# Editing an Antibody Fv against a DUF4936 Family Protein

The target is a DUF4936 family protein from Niveibacterium.

Target sequence: MSHLYIYYRIRPGTHETASVLAHAMLASLAQYAGHGRLMRRADDAETWMEVYEDVRSAPALLAAREHAVSSSGFAELIVGGAMHVEHFLPLEAQACA

Starting antibody, with each chain numbered sequentially from its first residue: VH: QVQLVQSGAEVKKPGSSVKVSCKASGGTFSKNLISWVRQAPGQGLEWMGWILSNFGLLNYAQKFQGRVIITADESSNTAYMELNSLKSEDTAVYYCAKHGFYLSSPDSPELIVWLAIWGQGTMVTVSS VL: DIVLTQTPLSLPVSLGDQASISCRSSQSLLDDNGNNNLHWYLQKPGQSPKLLIYKASDRASGVPDRFSGSGSGTDFTLKISRVEAEDLGVYFCSQTSSTMQFTFGAGTKLELK

The structures and the binding outcomes described here are all computed predictions, not laboratory measurements.

## Heavy K31S/W50L/N59F/L111E

These four edits are made together on the starting antibody, which is the first parent. The combination is predicted to be strongly deleterious, so the parent stays as it was. In the parent, heavy Lys31 (CDR-H1) lies against target Thr17, Trp50 (CDR-H2) covers target Ala24 and Ala27, and Asn59 (CDR-H2) only grazes Ala27. Leu111 (CDR-H3) sits on target Val20 and His23. The model finds no reliable placement for the edited antibody, so its new contacts cannot be read. Putting an acid where Leu111 meets Val20 may be one cost, but the four edits are not separated.

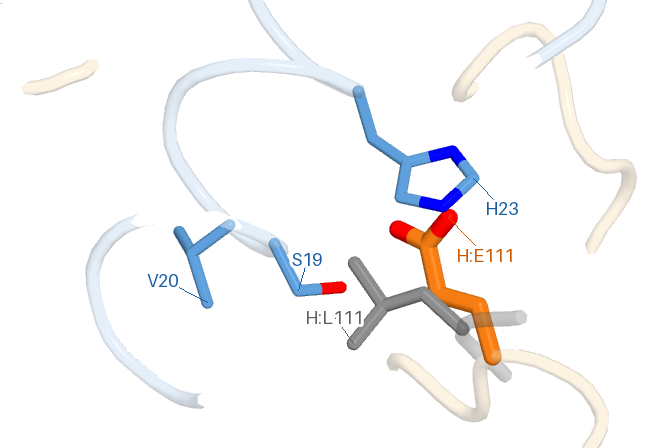
Heavy L111E laid onto the parent's pose, with the old side chain gray, the new one orange, and target Ser19, Val20 and His23 blue. These views use one predicted model apiece and draw its polar contacts as dashes; the discussion ignores those that don't recur across predictions.

## Heavy L57F

This single CDR-H2 edit is predicted to be neutral, and the parent is kept. Heavy Leu57 packs against target Ala24, Met25 and Ala68. Phe57 keeps all three and also reaches target Ser28 and Ser72, while the backbone hydrogen bond from heavy Phe55 to target Ser71 disappears. The larger ring probably suits this mostly nonpolar patch about as well as leucine does, since both are hydrophobic.

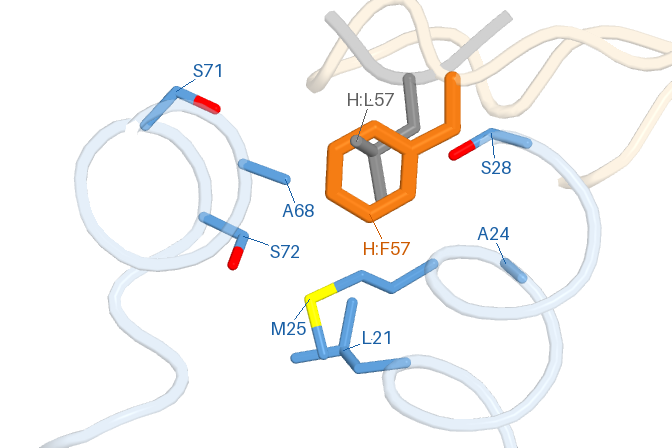
Heavy L57F beside target Leu21, Ala24, Met25, Ser28, Ala68, Ser71 and Ser72.

## Light T99Y

One edit in CDR-L3 is predicted to strengthen binding, and this design becomes the new parent. Light Thr99 rests on target Ala27 and Ala30. Tyr99 holds on to both alanines and adds a side-chain hydrogen bond to the backbone of target Gly36. Tyrosine likely suits the spot because it pairs a broad aromatic face with a polar hydroxyl, one for the alanines and the other for the exposed backbone.

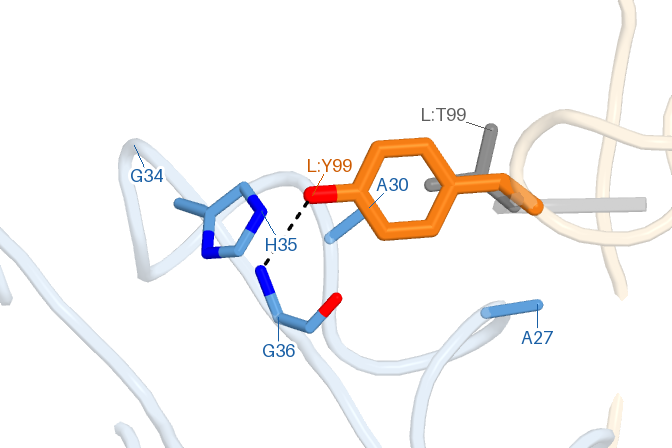
Light T99Y beside target Ala27, Ala30, Gly34, His35 and Gly36.

## Heavy D107W

Here the modelled interface deteriorates badly after a single edit in CDR-H3, and the light T99Y design remains the parent. Heavy Asp107 packs against target Ala45 in the parent. With Trp107 the model no longer settles on a trustworthy pose, so there are no new contacts to compare. Tryptophan is far bulkier than aspartate, and a plausible reading is that the site has no room for it.

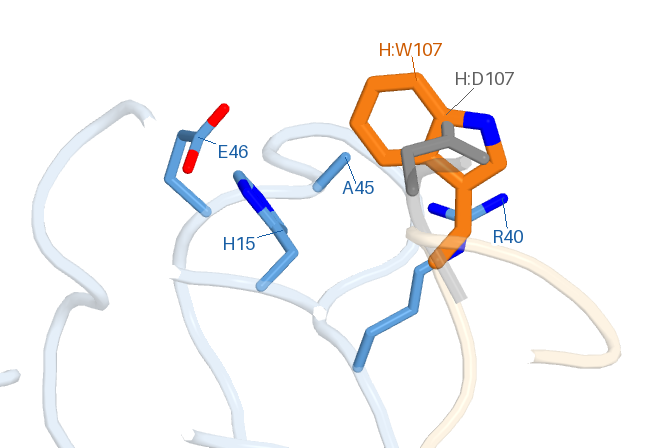
Heavy D107W laid onto the parent's pose, beside target His15, Arg40, Ala45 and Glu46.

## Heavy L103K with light D32A/Y99S

The three edits, one in CDR-H3 and two on the light chain, are together predicted to weaken binding severely. The parent does not change. Heavy Lys103 keeps the contact that Leu103 makes with target His15 and adds Glu16 and Ser19. On the light chain, Ala32 (CDR-L1) loses the salt bridge that Asp32 forms with target Arg37, and Ser99 gives up the hydrogen bond to Gly36 and most of the packing of Tyr99. These light-chain losses probably outweigh what lysine gains, though the design cannot say which edit costs most.

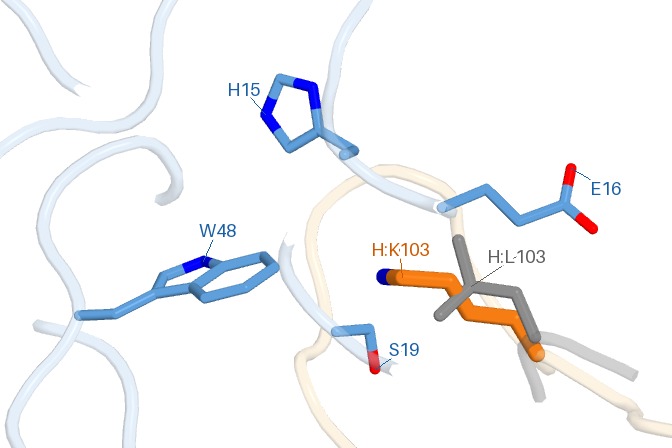
Heavy L103K beside target His15, Glu16, Ser19 and Trp48.

## Heavy L52G/N59Y/E110L/L111V

Two CDR-H2 edits and two CDR-H3 edits are combined, and the result is predicted to be strongly deleterious. The parent is retained. There, heavy Leu52 brushes target Leu21, and the side chain of Asn59 hydrogen bonds to the backbone of target Ala27. Glu110 lies lightly against target Ser19 and His23, while Leu111 packs on Ser19, Val20 and His23. The variant has no dependable modelled pose, so the contacts cannot show which replacement does the harm.

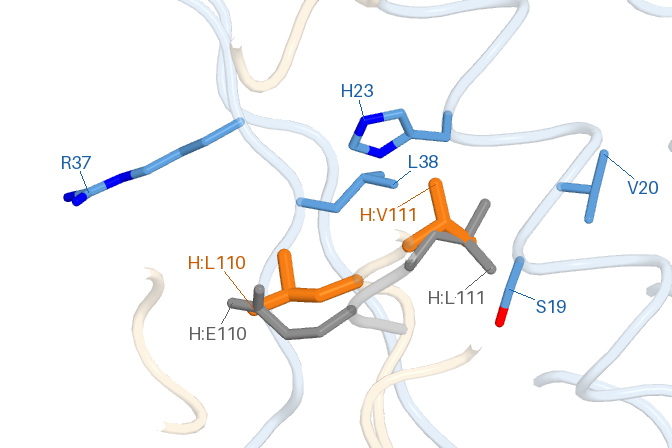
Heavy L111V and E110L beside target Ser19, Val20, His23, Arg37 and Leu38.

## Heavy L57R/L58A with light D32L

Taken together, these three edits make the modelled interaction much weaker, and the parent stands. Heavy Leu57 covers target Ala24, Met25, Ser28 and Ala68, its neighbor Leu58 grazes Ser28, and light Asp32 is salt bridged to target Arg37. No reliable pose emerges for the variant. Two features could hurt: a charged arginine facing a largely nonpolar patch, and a leucine that cannot pair with Arg37. Neither is tested alone here.

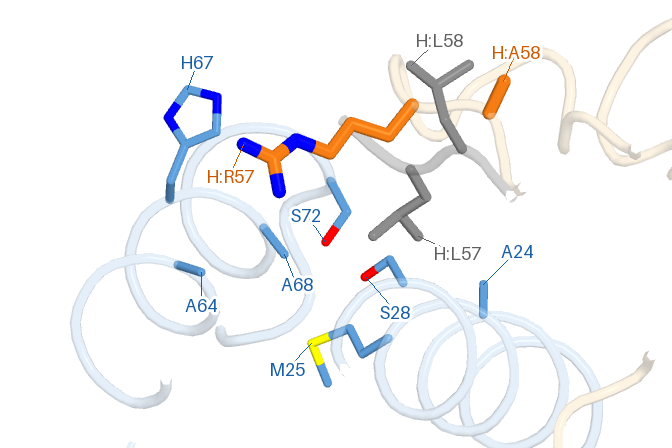
Heavy L57R and L58A beside target Ala24, Met25, Ser28, Ala64, His67, Ala68 and Ser72.

## Heavy L103V

Trimming this CDR-H3 side chain is predicted to be neutral, so the parent is unchanged. Leu103 packs on target His15, whereas Val103 packs on target Glu16 and Ser19. The contacts move along the same helix without a clear gain or loss, and the two side chains are both small and hydrophobic, which may be why the exchange is even.

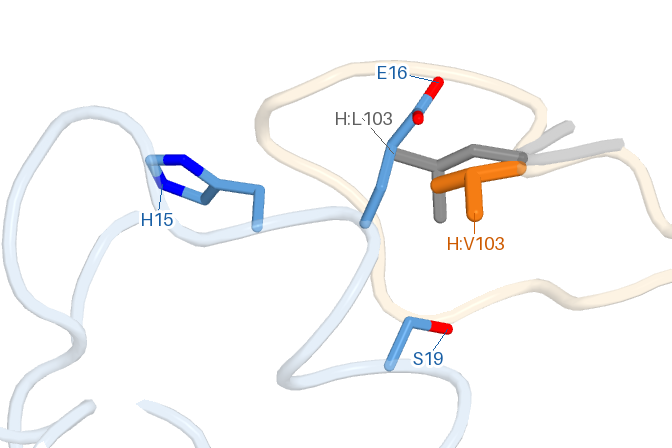
Heavy L103V beside target His15, Glu16 and Ser19.

## Heavy E110L

Made alone, this CDR-H3 edit is predicted to be deleterious, and the parent holds its place. Glu110 makes only light contact with target Ser19 and His23, and Leu110 keeps just the touch on His23. Elsewhere, light Tyr99 gains packing on target His35, which does not rescue the design. These small changes do not fully explain the drop. Losing a negative charge near the basic target residue Arg37 may contribute.

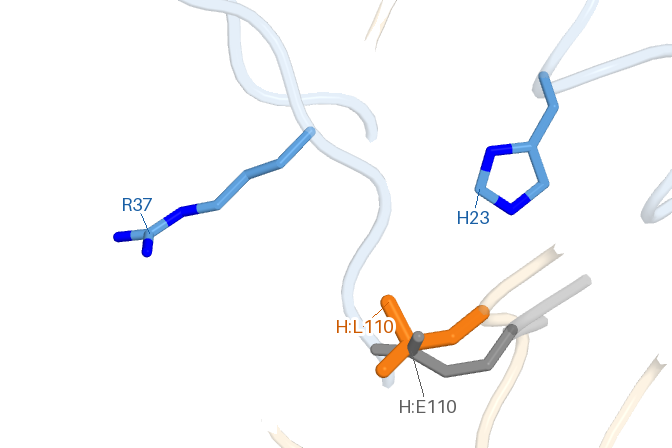
Heavy E110L beside target His23 and Arg37.

## Heavy F101Y/L103V/P106T/D107L

With these four CDR-H3 edits in place, the modelled interface improves, and the design becomes the new parent. Tyr101 keeps the packing of Phe101 on target Glu16 and Val20 and adds a hydrogen bond to Glu16, as its hydroxyl allows. Val103 again sits on Glu16 and Ser19. Thr106 loses the faint touch of Pro106 on target His15, and Leu107 trades packing on Ala45 for a backbone hydrogen bond to target Arg40. Heavy Pro109 loses its backbone hydrogen bond to Ser19. L103V was neutral alone, so the gain probably depends on the other edits, but they are not separated.

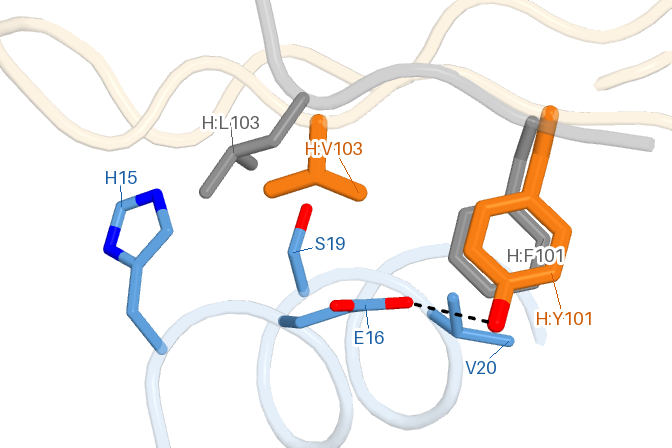
Heavy L103V and F101Y beside target His15, Glu16, Ser19 and Val20.

## Heavy L33I/S105I/L107D

This trio, one edit in CDR-H1 and two in CDR-H3, is predicted to be neutral, and the parent carries on. Ile33 drops the slight contact of Leu33 with target Val20. Ile105 grazes target His15 just as Ser105 does. Asp107 keeps the backbone hydrogen bond to target Arg40 that Leu107 makes. That bond comes from the backbone, which likely explains why it survives so different a side chain.

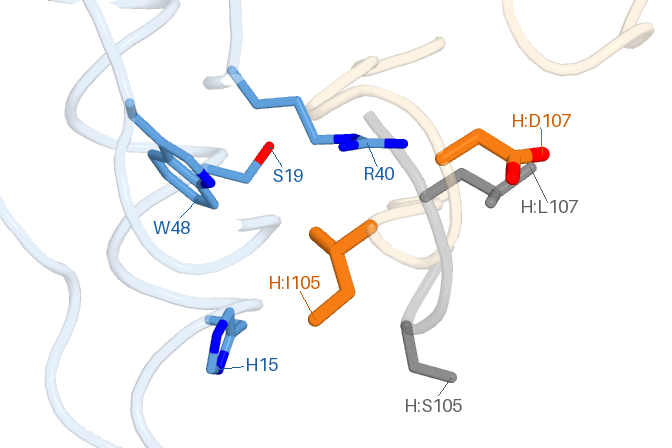
Heavy S105I and L107D beside target His15, Ser19, Arg40 and Trp48.

## Heavy F55Y

Adding a hydroxyl to this CDR-H2 ring has no real predicted effect on binding, so the parent stays. Phe55 packs on target Leu21 and Ser72 and forms a backbone hydrogen bond to Ser71. Tyr55 does exactly the same. The aromatic ring is preserved, and the new hydroxyl finds no listed partner.

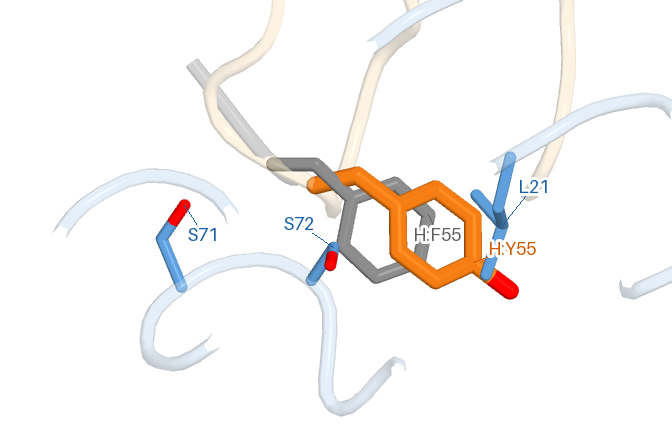
Heavy F55Y beside target Leu21, Ser71 and Ser72.

## Heavy F55E

A much more drastic change at the same position is also predicted to be neutral, and the parent is again kept. Glu55 retains the backbone hydrogen bond to target Ser71 and the packing on Ser72, but it leaves Leu21. The surviving contacts are with two polar serines, which may be why an acid is tolerated here.

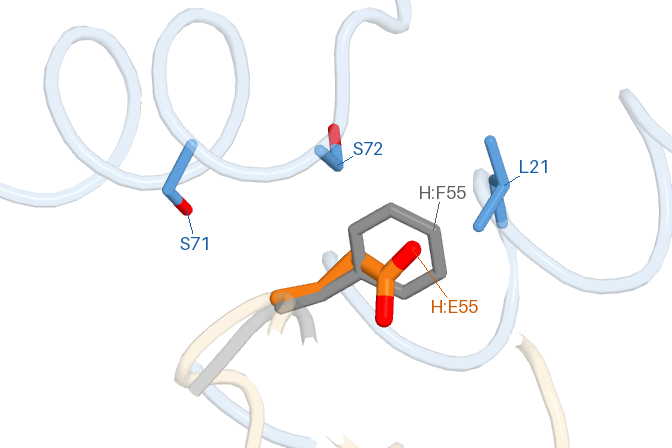
Heavy F55E beside target Leu21, Ser71 and Ser72.

## Heavy L57H

This one CDR-H2 edit is predicted to weaken binding greatly, leaving the parent in place. His57 touches the same target residues as Leu57: Ala24, Met25, Ser28 and Ala68. The backbone hydrogen bond from heavy Phe55 to target Ser71 is lost, but L57F lost it too and was neutral, so that alone is a poor explanation. More likely, the polar histidine is a worse match than leucine or phenylalanine for this mainly nonpolar surface.

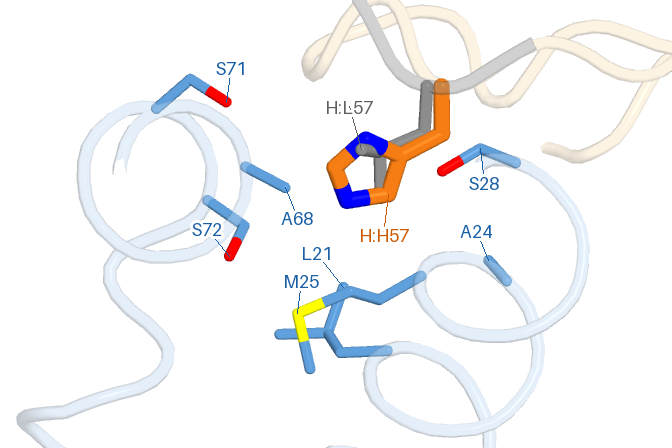
Heavy L57H beside target Leu21, Ala24, Met25, Ser28, Ala68, Ser71 and Ser72.

## Heavy S104Y/S105H/L111V with light Y99F

Combined, these four edits are predicted to be strongly deleterious, and the parent is not replaced. There are gains: heavy Tyr104 forms a backbone hydrogen bond to target His15, and heavy Leu107 packs on His15 and Ala45. His105 still only skims His15. Against this, Leu107 loses its backbone hydrogen bond to Arg40, and Val111 swaps target Val20 for Ser19. Light Phe99 keeps Leu26, Ala27 and Gly36 but loses His35 and, lacking a hydroxyl, the hydrogen bond to Gly36. That loss is a likely contributor, not a proven cause.

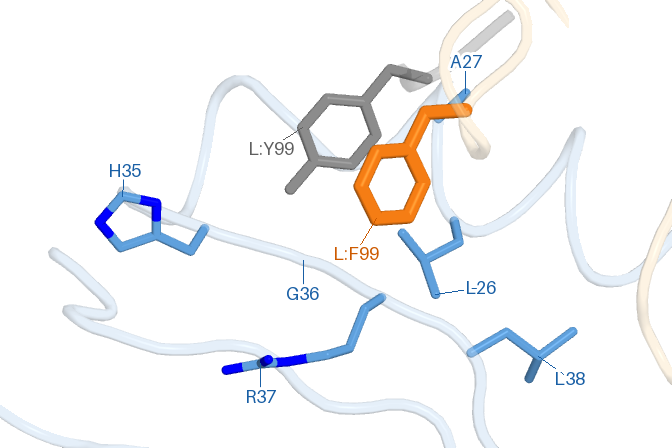
Light Y99F beside target Leu26, Ala27, His35, Gly36, Arg37 and Leu38.

## Heavy L52G/Y101E/L111I

These three heavy edits together make the modelled interaction far weaker, and the parent remains. In it, Leu52 lightly touches target Leu21 and Ala24, Tyr101 packs on Glu16 and Val20 with a hydrogen bond to Glu16, and Leu111 covers Val20 and His23. The edited antibody has no pose that can be trusted. Glu101 would bring a negative charge towards the acidic target Glu16, a probable source of repulsion, but the other two edits may matter as well.

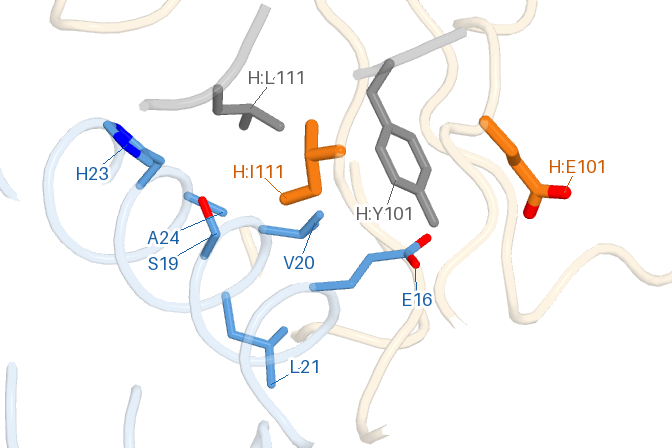
Heavy L111I and Y101E laid onto the parent's pose, beside target Glu16, Ser19, Val20, Leu21, His23 and Ala24.

## Heavy F29L/F55Y/S105I

One edit in each heavy-chain CDR makes up this design, which is predicted to be beneficial and becomes the new parent. Residue 29 has no lasting target contact before or after. Tyr55 keeps its packing on target Leu21 and Ser72 and its backbone hydrogen bond to Ser71, and gains a backbone-to-backbone hydrogen bond with Ser72. Ile105 now packs on target His15, which Ser105 only grazed, probably because it offers more hydrophobic surface. F55Y alone was neutral, and S105I was part of a neutral trio, so the gain cannot be assigned to either.

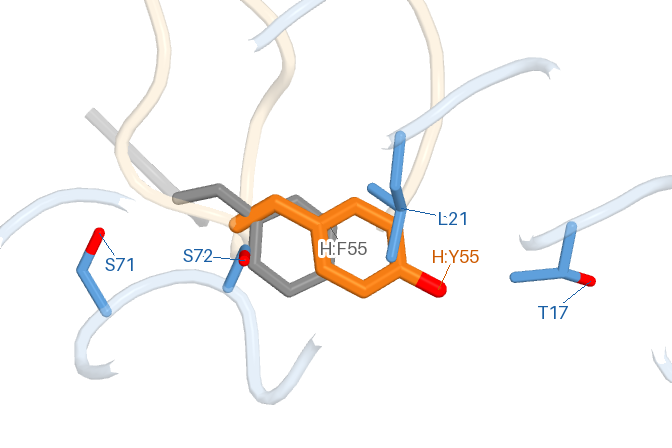
Heavy F55Y beside target Thr17, Leu21, Ser71 and Ser72.

## Heavy V103G

Stripping this CDR-H3 position to glycine is predicted to be deleterious, and the parent is kept. Val103 packs on target Glu16 and Ser19, and Gly103 has no stable target contact. The backbone-to-backbone hydrogen bond between heavy Tyr55 and target Ser72 also vanishes. Glycine has no side chain to fill the space, which is the simplest likely reason.

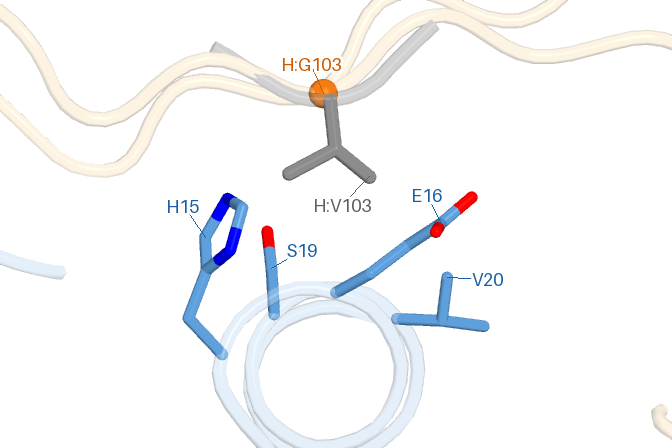
Heavy V103G beside target His15, Glu16, Ser19 and Val20.

## The Best Design

The overall best is the parent that carries light T99Y and heavy F29L/F55Y/F101Y/L103V/S105I/P106T/D107L. Its predicted binding is far better than that of the starting antibody.

Best antibody: VH: QVQLVQSGAEVKKPGSSVKVSCKASGGTLSKNLISWVRQAPGQGLEWMGWILSNYGLLNYAQKFQGRVIITADESSNTAYMELNSLKSEDTAVYYCAKHGYYVSITLSPELIVWLAIWGQGTMVTVSS VL: DIVLTQTPLSLPVSLGDQASISCRSSQSLLDDNGNNNLHWYLQKPGQSPKLLIYKASDRASGVPDRFSGSGSGTDFTLKISRVEAEDLGVYFCSQTSSYMQFTFGAGTKLELK

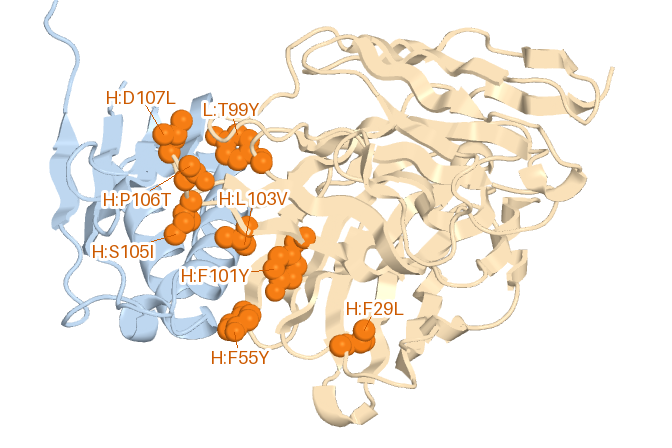
The whole complex, with the target pale blue, the antibody pale orange, and the side chains that differ from the start shown as orange spheres.

## What This Target Wants from a Binder

The predictions favor an antibody that covers the target's helical surface with fitted hydrophobic and aromatic side chains, and adds hydrogen bonds at its edges.

Light position 99 gives the clearest gain. Tyrosine reaches both the alanines and the Gly36 backbone, while serine and phenylalanine appear only in failed combinations. Heavy position 57 favors a hydrophobic side chain: leucine and phenylalanine perform alike, histidine is costly, and arginine fails in company. Heavy 103 accepts leucine or valine but not glycine.

At heavy 101, tyrosine belongs to an improved combination and glutamate to a failed one, which hints at an aromatic residue without an acid near target Glu16. Heavy 111 is best left as leucine, since every design that changes it does badly, though always alongside other edits. The same caution applies to heavy Asn59 and light Asp32. Heavy Glu110 is worth keeping, even if its contacts only partly say why.

Other positions are more forgiving. Heavy 55 takes phenylalanine, tyrosine or glutamate, and heavy 107 takes aspartate or leucine but not tryptophan. Heavy Pro109, never edited, packs on target Leu38, Met39, Arg40 and Trp48 in the best design, and is a sensible residue to preserve.

The predictions advise against charge or strong polarity on the nonpolar helical patch, excess bulk at heavy 107, and empty space at heavy 103.